Scientist: This site on glutathione peroxidase from Geodia barretti mixes oily patches with charged side chains. How can a minibinder cover the first while accommodating the second?

The target: MRNEVSLQKYRGQVTLVVNVASQCGYTDLNYRELVELQDEFSREGFTVLAFPCNQFGEQEPGSMAEITEFTRSYGINFPLFSKVDVSGRDASAVYSFLHESTRTLPQWNFGKYLVGQKWGREAILFGEGRFFRHSPGRQILAGQTTHGTITRQPL

The starting binder: EEIERLDDFDEDDTEEEREIELKFRRLIKKYRKLQKEVFRKAKNPEEFEKLFFKVLRKFAKELFS

A model of the two together, with the target as the first chain:
Amino acid sequence: MRNEVSLQKYRGQVTLVVNVASQCGYTDLNYRELVELQDEFSREGFTVLAFPCNQFGEQEPGSMAEITEFTRSYGINFPLFSKVDVSGRDASAVYSFLHESTRTLPQWNFGKYLVGQKWGREAILFGEGRFFRHSPGRQILAGQTTHGTITRQPL
Amino acid sequence: EEIERLDDFDEDDTEEEREIELKFRRLIKKYRKLQKEVFRKAKNPEEFEKLFFKVLRKFAKELFS
């Protein structure tokens, strides 16, 4: 199987390029929103291109068979590609190109590049990583966050 | 500064494809401002993702209208 993604078939479409992971705290929200987005706009010349990536928190460790099985329940209606690296010496050609074009890299799982029909003009829309770096599954609840040894006072 | 490459268009592009690409390039500037507002307004990661997808849908609706 070829490891490279041919982008020629997506010329003429606006694309959303997303690095995905099955074991991230935001996986469920993202897959559901991406499926709805694809369903709404695919006939207009828009498509999601999803690339599994294990580089952020090792949250996509499975084989492609396991990843495909996991995503079945979401009714994925967009291309889900073979697992890639988004950065480093073995980064996929797609992500190397987007990095060169935008001077940005994804900072965590579910980074999103919005790409015009002529590829190479897009800024990363998401993936500054502010909420997702280091602890993407950490919950923020009103008055319930605990850090270190200090105990919350009951009200 | 990145300048749009309008001379990227070629004879294989349909008129509709050219129109969408030019509109995309105009709208992306507006969209960058909205993205900054999402980062500032969101109070937690779940709200951020929801606001982001809302803005993205608005972008797509404008683009393809």

Colleague: Swaps in the binder can probe that. All structures and outcomes here are computed, with no experimental check.

Scientist: Take tyrosine in place of Phe9, glutamine in place of Glu17 and asparagine in place of Ile28.

Colleague: That is predicted to be harmful. Asn28 meets target Ile124, but the binder moves, and both Tyr9 and its Asp13 lose hold of target Lys118, a possible cause.

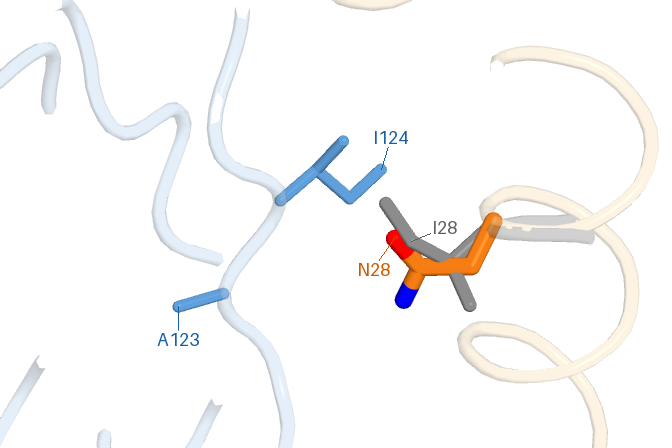
Asparagine in place of Ile28 near target Ala123 and Ile124, with the old side chain gray, the new orange and target residues blue. Throughout, dashed lines are the polar contacts of just the one model drawn; some don't hold up in repeat predictions, and the text doesn't count them.

Scientist: And lysine in place of Glu17, isoleucine in place of Glu21 and aspartate in place of Lys43?

Colleague: Harmless, by prediction. Position 21 loses its hydrogen bond to target Gln117 but removes a negative charge near target Glu122, perhaps an even trade.

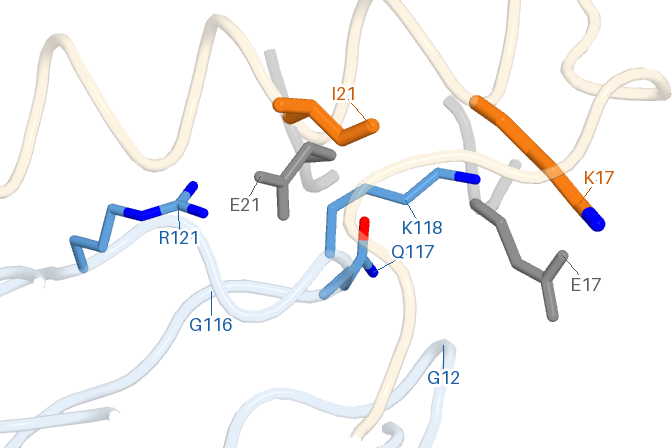
Isoleucine in place of Glu21 and lysine in place of Glu17, near target Gln117 and Lys118.

Scientist: What about glutamate in place of Asp13, valine in place of Ile28 and leucine in place of Val55?

Colleague: These are predicted to be helpful, and become the running best. Glu13 keeps the salt bridge to target Lys118 and the others make little contact, leaving the gain unexplained.

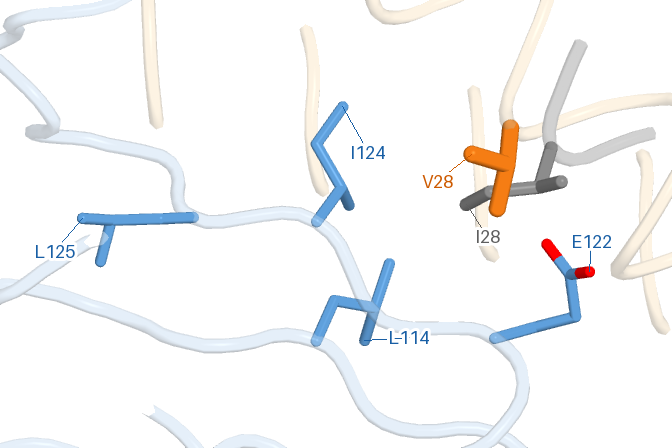
Valine in place of Ile28, near target Leu114 and Ile124.

Scientist: Now tyrosine in place of Phe24, methionine in place of Phe52 and glutamate in place of Leu56?

Colleague: A far weaker binder is expected, with no reliable placement. Leu56 lay against target Leu16, Leu37 and Phe126, where burying a charge is probably costly, though the other swaps may contribute.

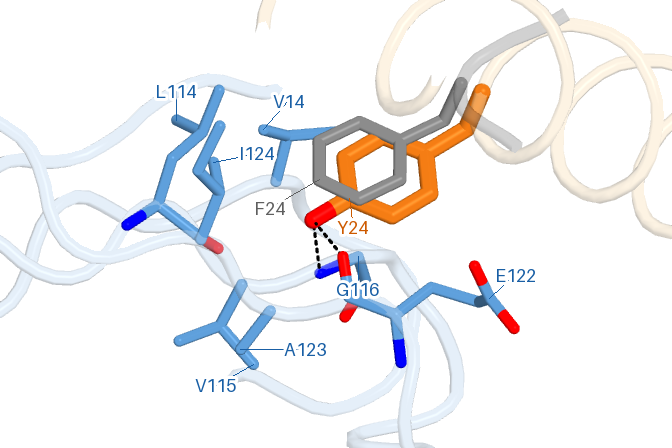
Tyrosine in place of Phe24, with target Val14, Leu114 and Glu122.

Scientist: Suppose we put tyrosine in place of Glu4, valine in place of Phe39 and tryptophan in place of Phe48.

Colleague: No real change is predicted. The binder repositions, Tyr4 reaches target Val5, Leu7 and Phe51, and Trp48 meets target Phe131 as position 39 lets go of it.

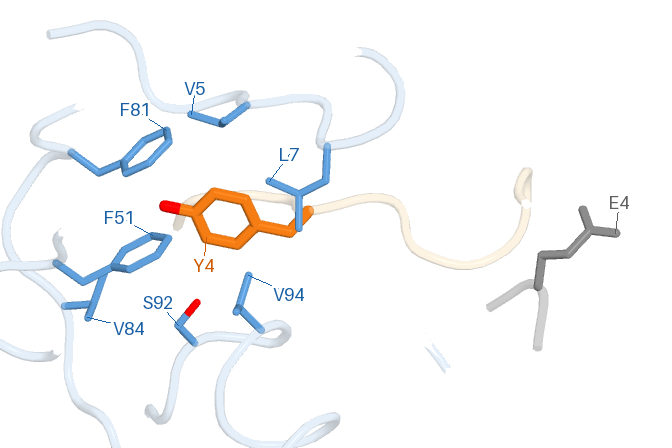
Tyrosine in place of Glu4, near target Val5, Leu7 and Phe51.

Scientist: How about tryptophan in place of Leu6, leucine in place of Glu21 and valine in place of Phe59?

Colleague: The prediction is a weaker binder. Trp6 finds target Phe97 and Trp119 in an altered pose, but Val59 only grazes target Leu114, which the larger ring covered. That lost cover may matter.

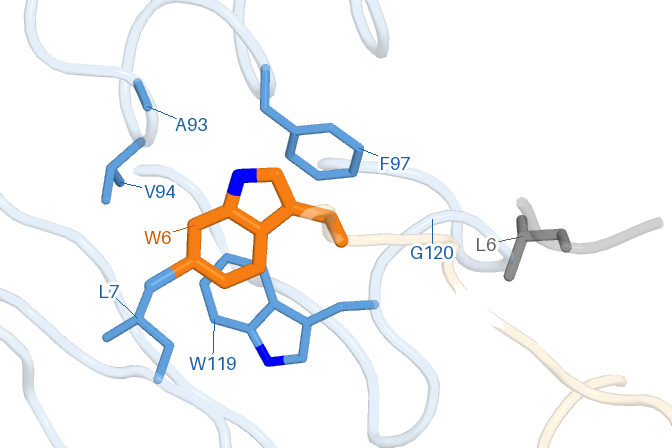
Tryptophan in place of Leu6, near target Leu7, Phe97 and Trp119.

Scientist: Then glutamate in place of Arg5, glutamine in place of Glu21 and phenylalanine in place of Tyr31?

Colleague: This trial is predicted to be harmless. Positions 5 and 31 stay marginal, and position 21 again gives up its bond to target Gln117, suggesting that bond is dispensable.

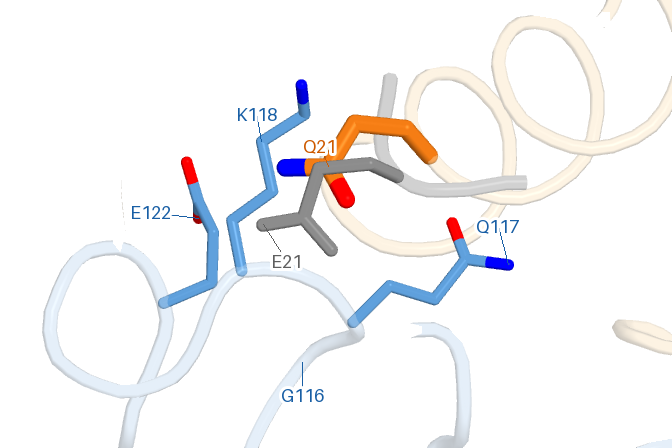
Glutamine in place of Glu21, near target Gln117, Lys118 and Glu122.

Scientist: Consider asparagine in place of Arg5, glutamate in place of Leu6 and methionine in place of Gln35.

Colleague: Expected binding stays about level. Glu6 leaves target Arg121, and Met35 still rests against target Phe126 but cannot keep glutamine's hydrogen bond to the target's backbone.

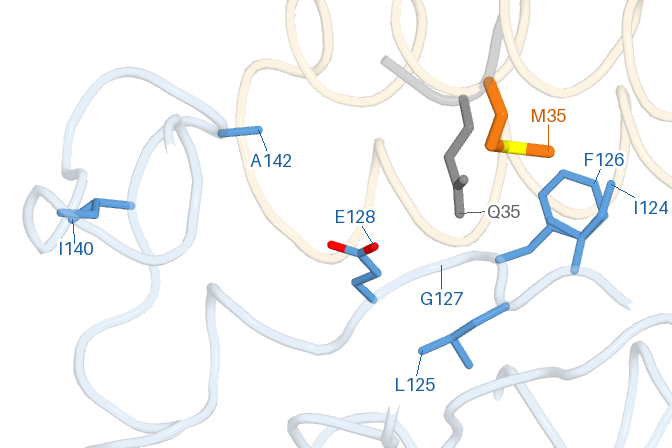
Methionine in place of Gln35, near target Phe126 and Gly127.

Scientist: What of lysine in place of Phe39, lysine in place of Arg40 and methionine in place of Phe52?

Colleague: A stronger binder is expected, and it becomes the running best. In a shifted pose, Lys39 trades contact with target Phe131 for a salt bridge to target Glu128, while Met52 lies against target Phe126 and Gly127. Either could help; Lys40 has no lasting contact.

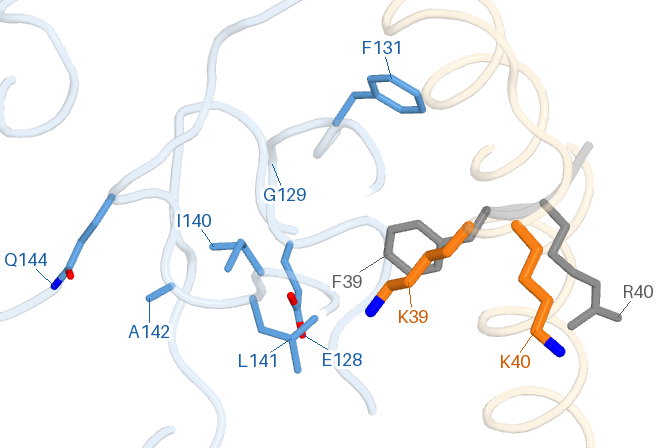
Lysines in place of Phe39 and Arg40, near target Glu128 and Phe131.

Scientist: Next, leucine in place of Arg25 and tyrosine in place of Phe53?

Colleague: The pair is predicted to be harmless. Leu25 removes a positive charge near target Arg121, and Tyr53 keeps the ring's contacts while hydrogen bonding to target Asn30, without net benefit.

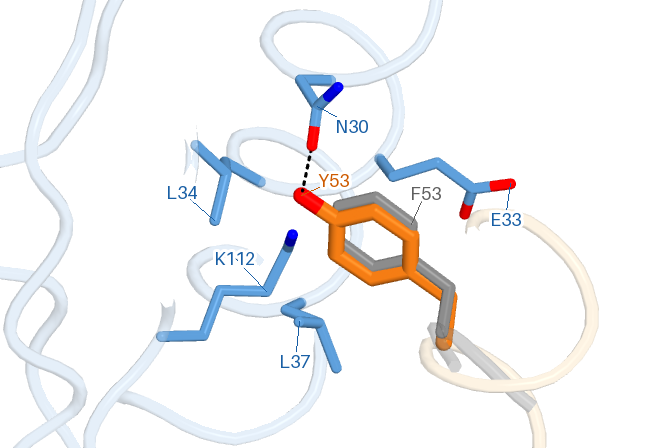
Tyrosine in place of Phe53, near target Asn30, Glu33 and Lys112.

Scientist: And leucine in place of Phe24, glycine in place of Asn44 and tyrosine in place of Phe59?

Colleague: Very harmful, the prediction says. The binder shifts, and Leu24 loses the ring's contacts with target Leu114 and Val115. Tyr59 still covers target Leu114, so I suspect position 24, though it isn't isolated.

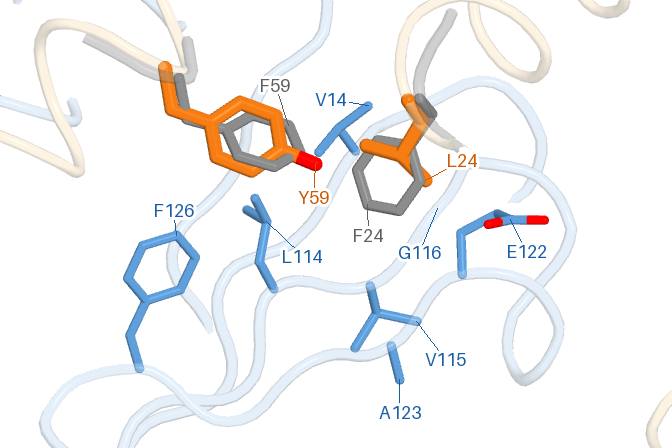
Leucine in place of Phe24 and tyrosine in place of Phe59, near target Leu114, Val115 and Phe126.

Scientist: Take alanine in place of Glu1, tyrosine in place of Asp7 and alanine in place of Glu49.

Colleague: Little difference is predicted. Ala49 forfeits the salt bridge to target Lys112, while Tyr7 gains contact with target Trp119, possibly compensating.

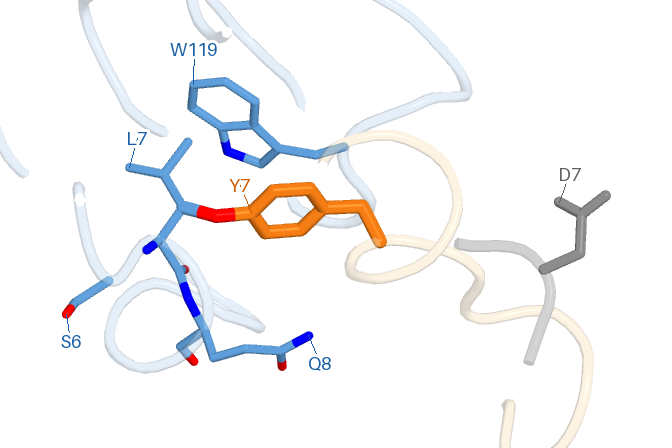
Tyrosine in place of Asp7, near target Trp119.

Scientist: What about leucine in place of Arg5, lysine in place of Glu49 and phenylalanine in place of Met52?

Colleague: That is expected to be a much weaker binder. Lys49 loses the same bridge, but unlike alanine, it may also repel target Lys112. Phe52 keeps methionine's neighbours, yet undoing that earlier swap could contribute.

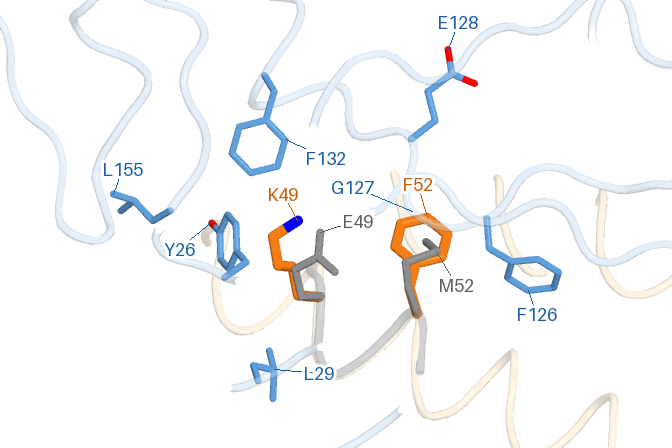
Lysine in place of Glu49 and phenylalanine in place of Met52, near target Tyr26, Leu29 and Phe126.

Scientist: Now phenylalanine in place of Ile20 and methionine in place of Phe53?

Colleague: Together they are predicted to be helpful, giving a new running best. Phe20 extends to target Val14, while Met53 keeps only target Glu33 and Lys112. Added oily contact may help, as may the binder loop's new bonds to target Arg121.

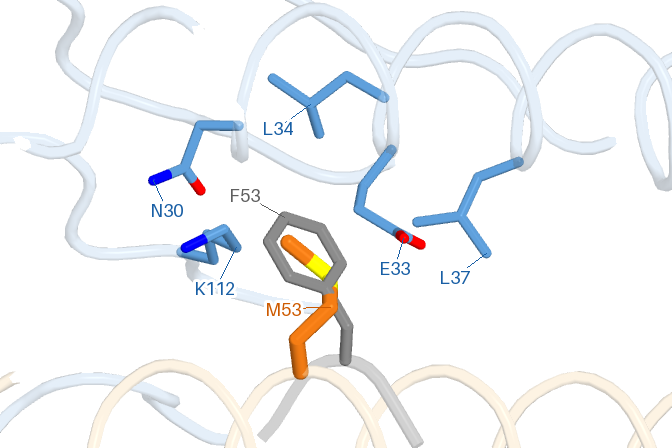
Methionine in place of Phe53, near target Glu33 and Lys112.

Scientist: Then phenylalanine in place of Ile3, aspartate in place of Glu4 and alanine in place of Val28?

Colleague: These come out harmless in the prediction. Phe3 adds target Val94 to its contacts with Phe97 and Trp119, and even little Ala28 still reaches target Ile124.

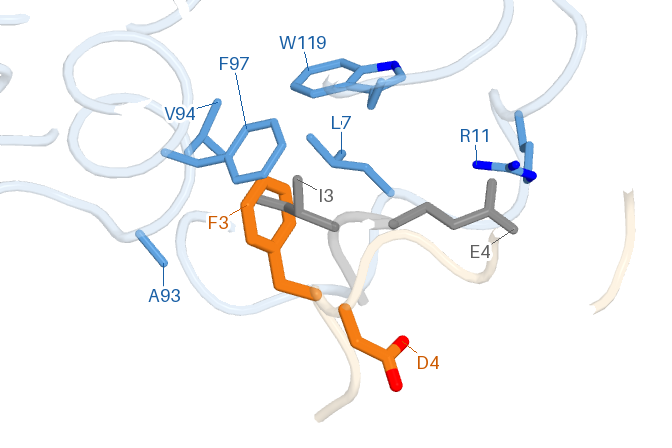
Phenylalanine in place of Ile3 and aspartate in place of Glu4, near target Val94, Phe97 and Trp119.

Scientist: How about methionine in place of Tyr31, isoleucine in place of Gln35 and methionine in place of Leu63?

Colleague: Weaker binding is expected. Met63 leaves target Val14, and Ile35 cannot hydrogen bond to target Leu125. Since position 35 earlier tolerated losing a hydrogen bond, the lost oily contact may matter more.

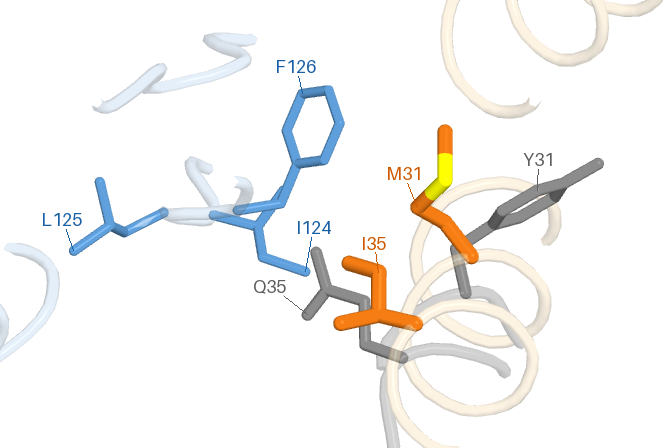
Isoleucine in place of Gln35 and methionine in place of Tyr31, near target Ile124, Leu125 and Phe126.

Scientist: Suppose we put leucine in place of Pro45 and valine in place of Leu55.

Colleague: That is predicted to be harmful. The binder settles differently, Leu45 abandons target Phe131 and Leu141, and the shorter Val55 only brushes target Phe126. Either loss could explain it.

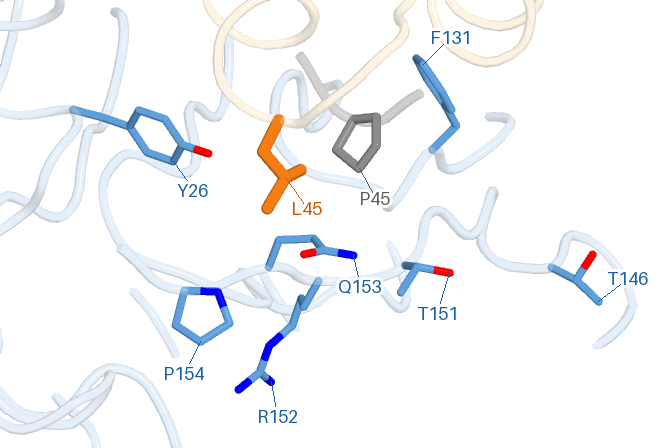
Leucine in place of Pro45, near target Tyr26, Phe131 and Gln153.

Scientist: And alanine in place of Tyr31 and tryptophan in place of Arg57?

Colleague: Neither stronger nor weaker binding is expected. Ala31 meets target Phe126. Trp57 gives up salt bridges to target Glu33 and Glu40 but hydrogen bonds to the former and spreads over target Leu37 and Phe41, apparently a fair exchange.

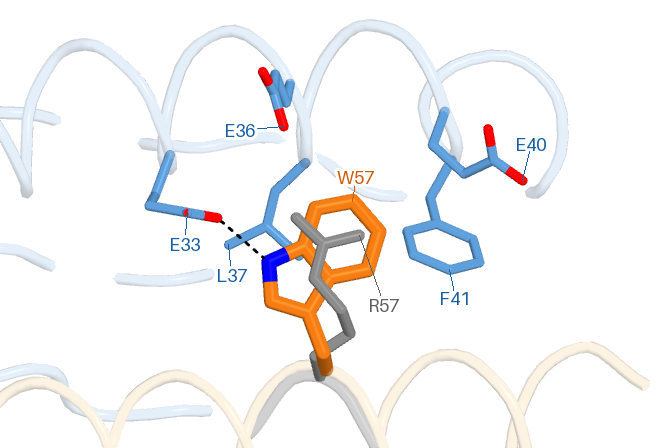
Tryptophan in place of Arg57, near target Glu33, Glu40 and Phe41.

Scientist: Which design is best overall?

Colleague: The one carrying Glu13, Phe20, Val28, Lys39, Lys40, Met52, Met53 and Leu55, predicted to be a far stronger binder than the start, with a confidently modelled interface.

Its sequence: EEIERLDDFDEDETEEEREFELKFRRLVKKYRKLQKEVKKKAKNPEEFEKLMMKLLRKFAKELFS

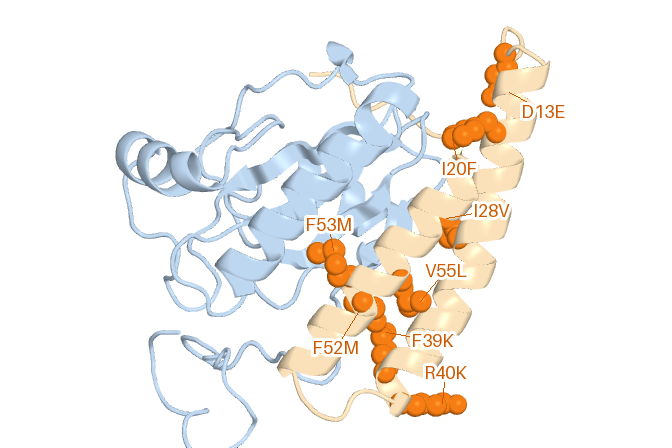
The final complex, target pale blue and binder pale orange, with side chains that differ from the start as orange spheres.

Scientist: So what does this target want?

Colleague: The predictions favor an oily core, though grouped swaps leave individual credit uncertain. The binder's Phe20, Phe24, Leu55, Leu56, Phe59, Leu63 and Phe64 cover the surface around target Val14, Leu16, Leu114 and Phe126, while its Pro45 and Phe48 meet target Phe131. Around that core, they favor binder acids at 10 and 13 facing target Lys118, and at 49 facing target Lys112. Binder position 57 accepts arginine or tryptophan, and 21 tolerates polar or oily side chains. They argue against shrinking the binder's rings at 24 and 59, burying a charge at 56, putting a positive charge at 49, or giving up Pro45 and Leu55 together.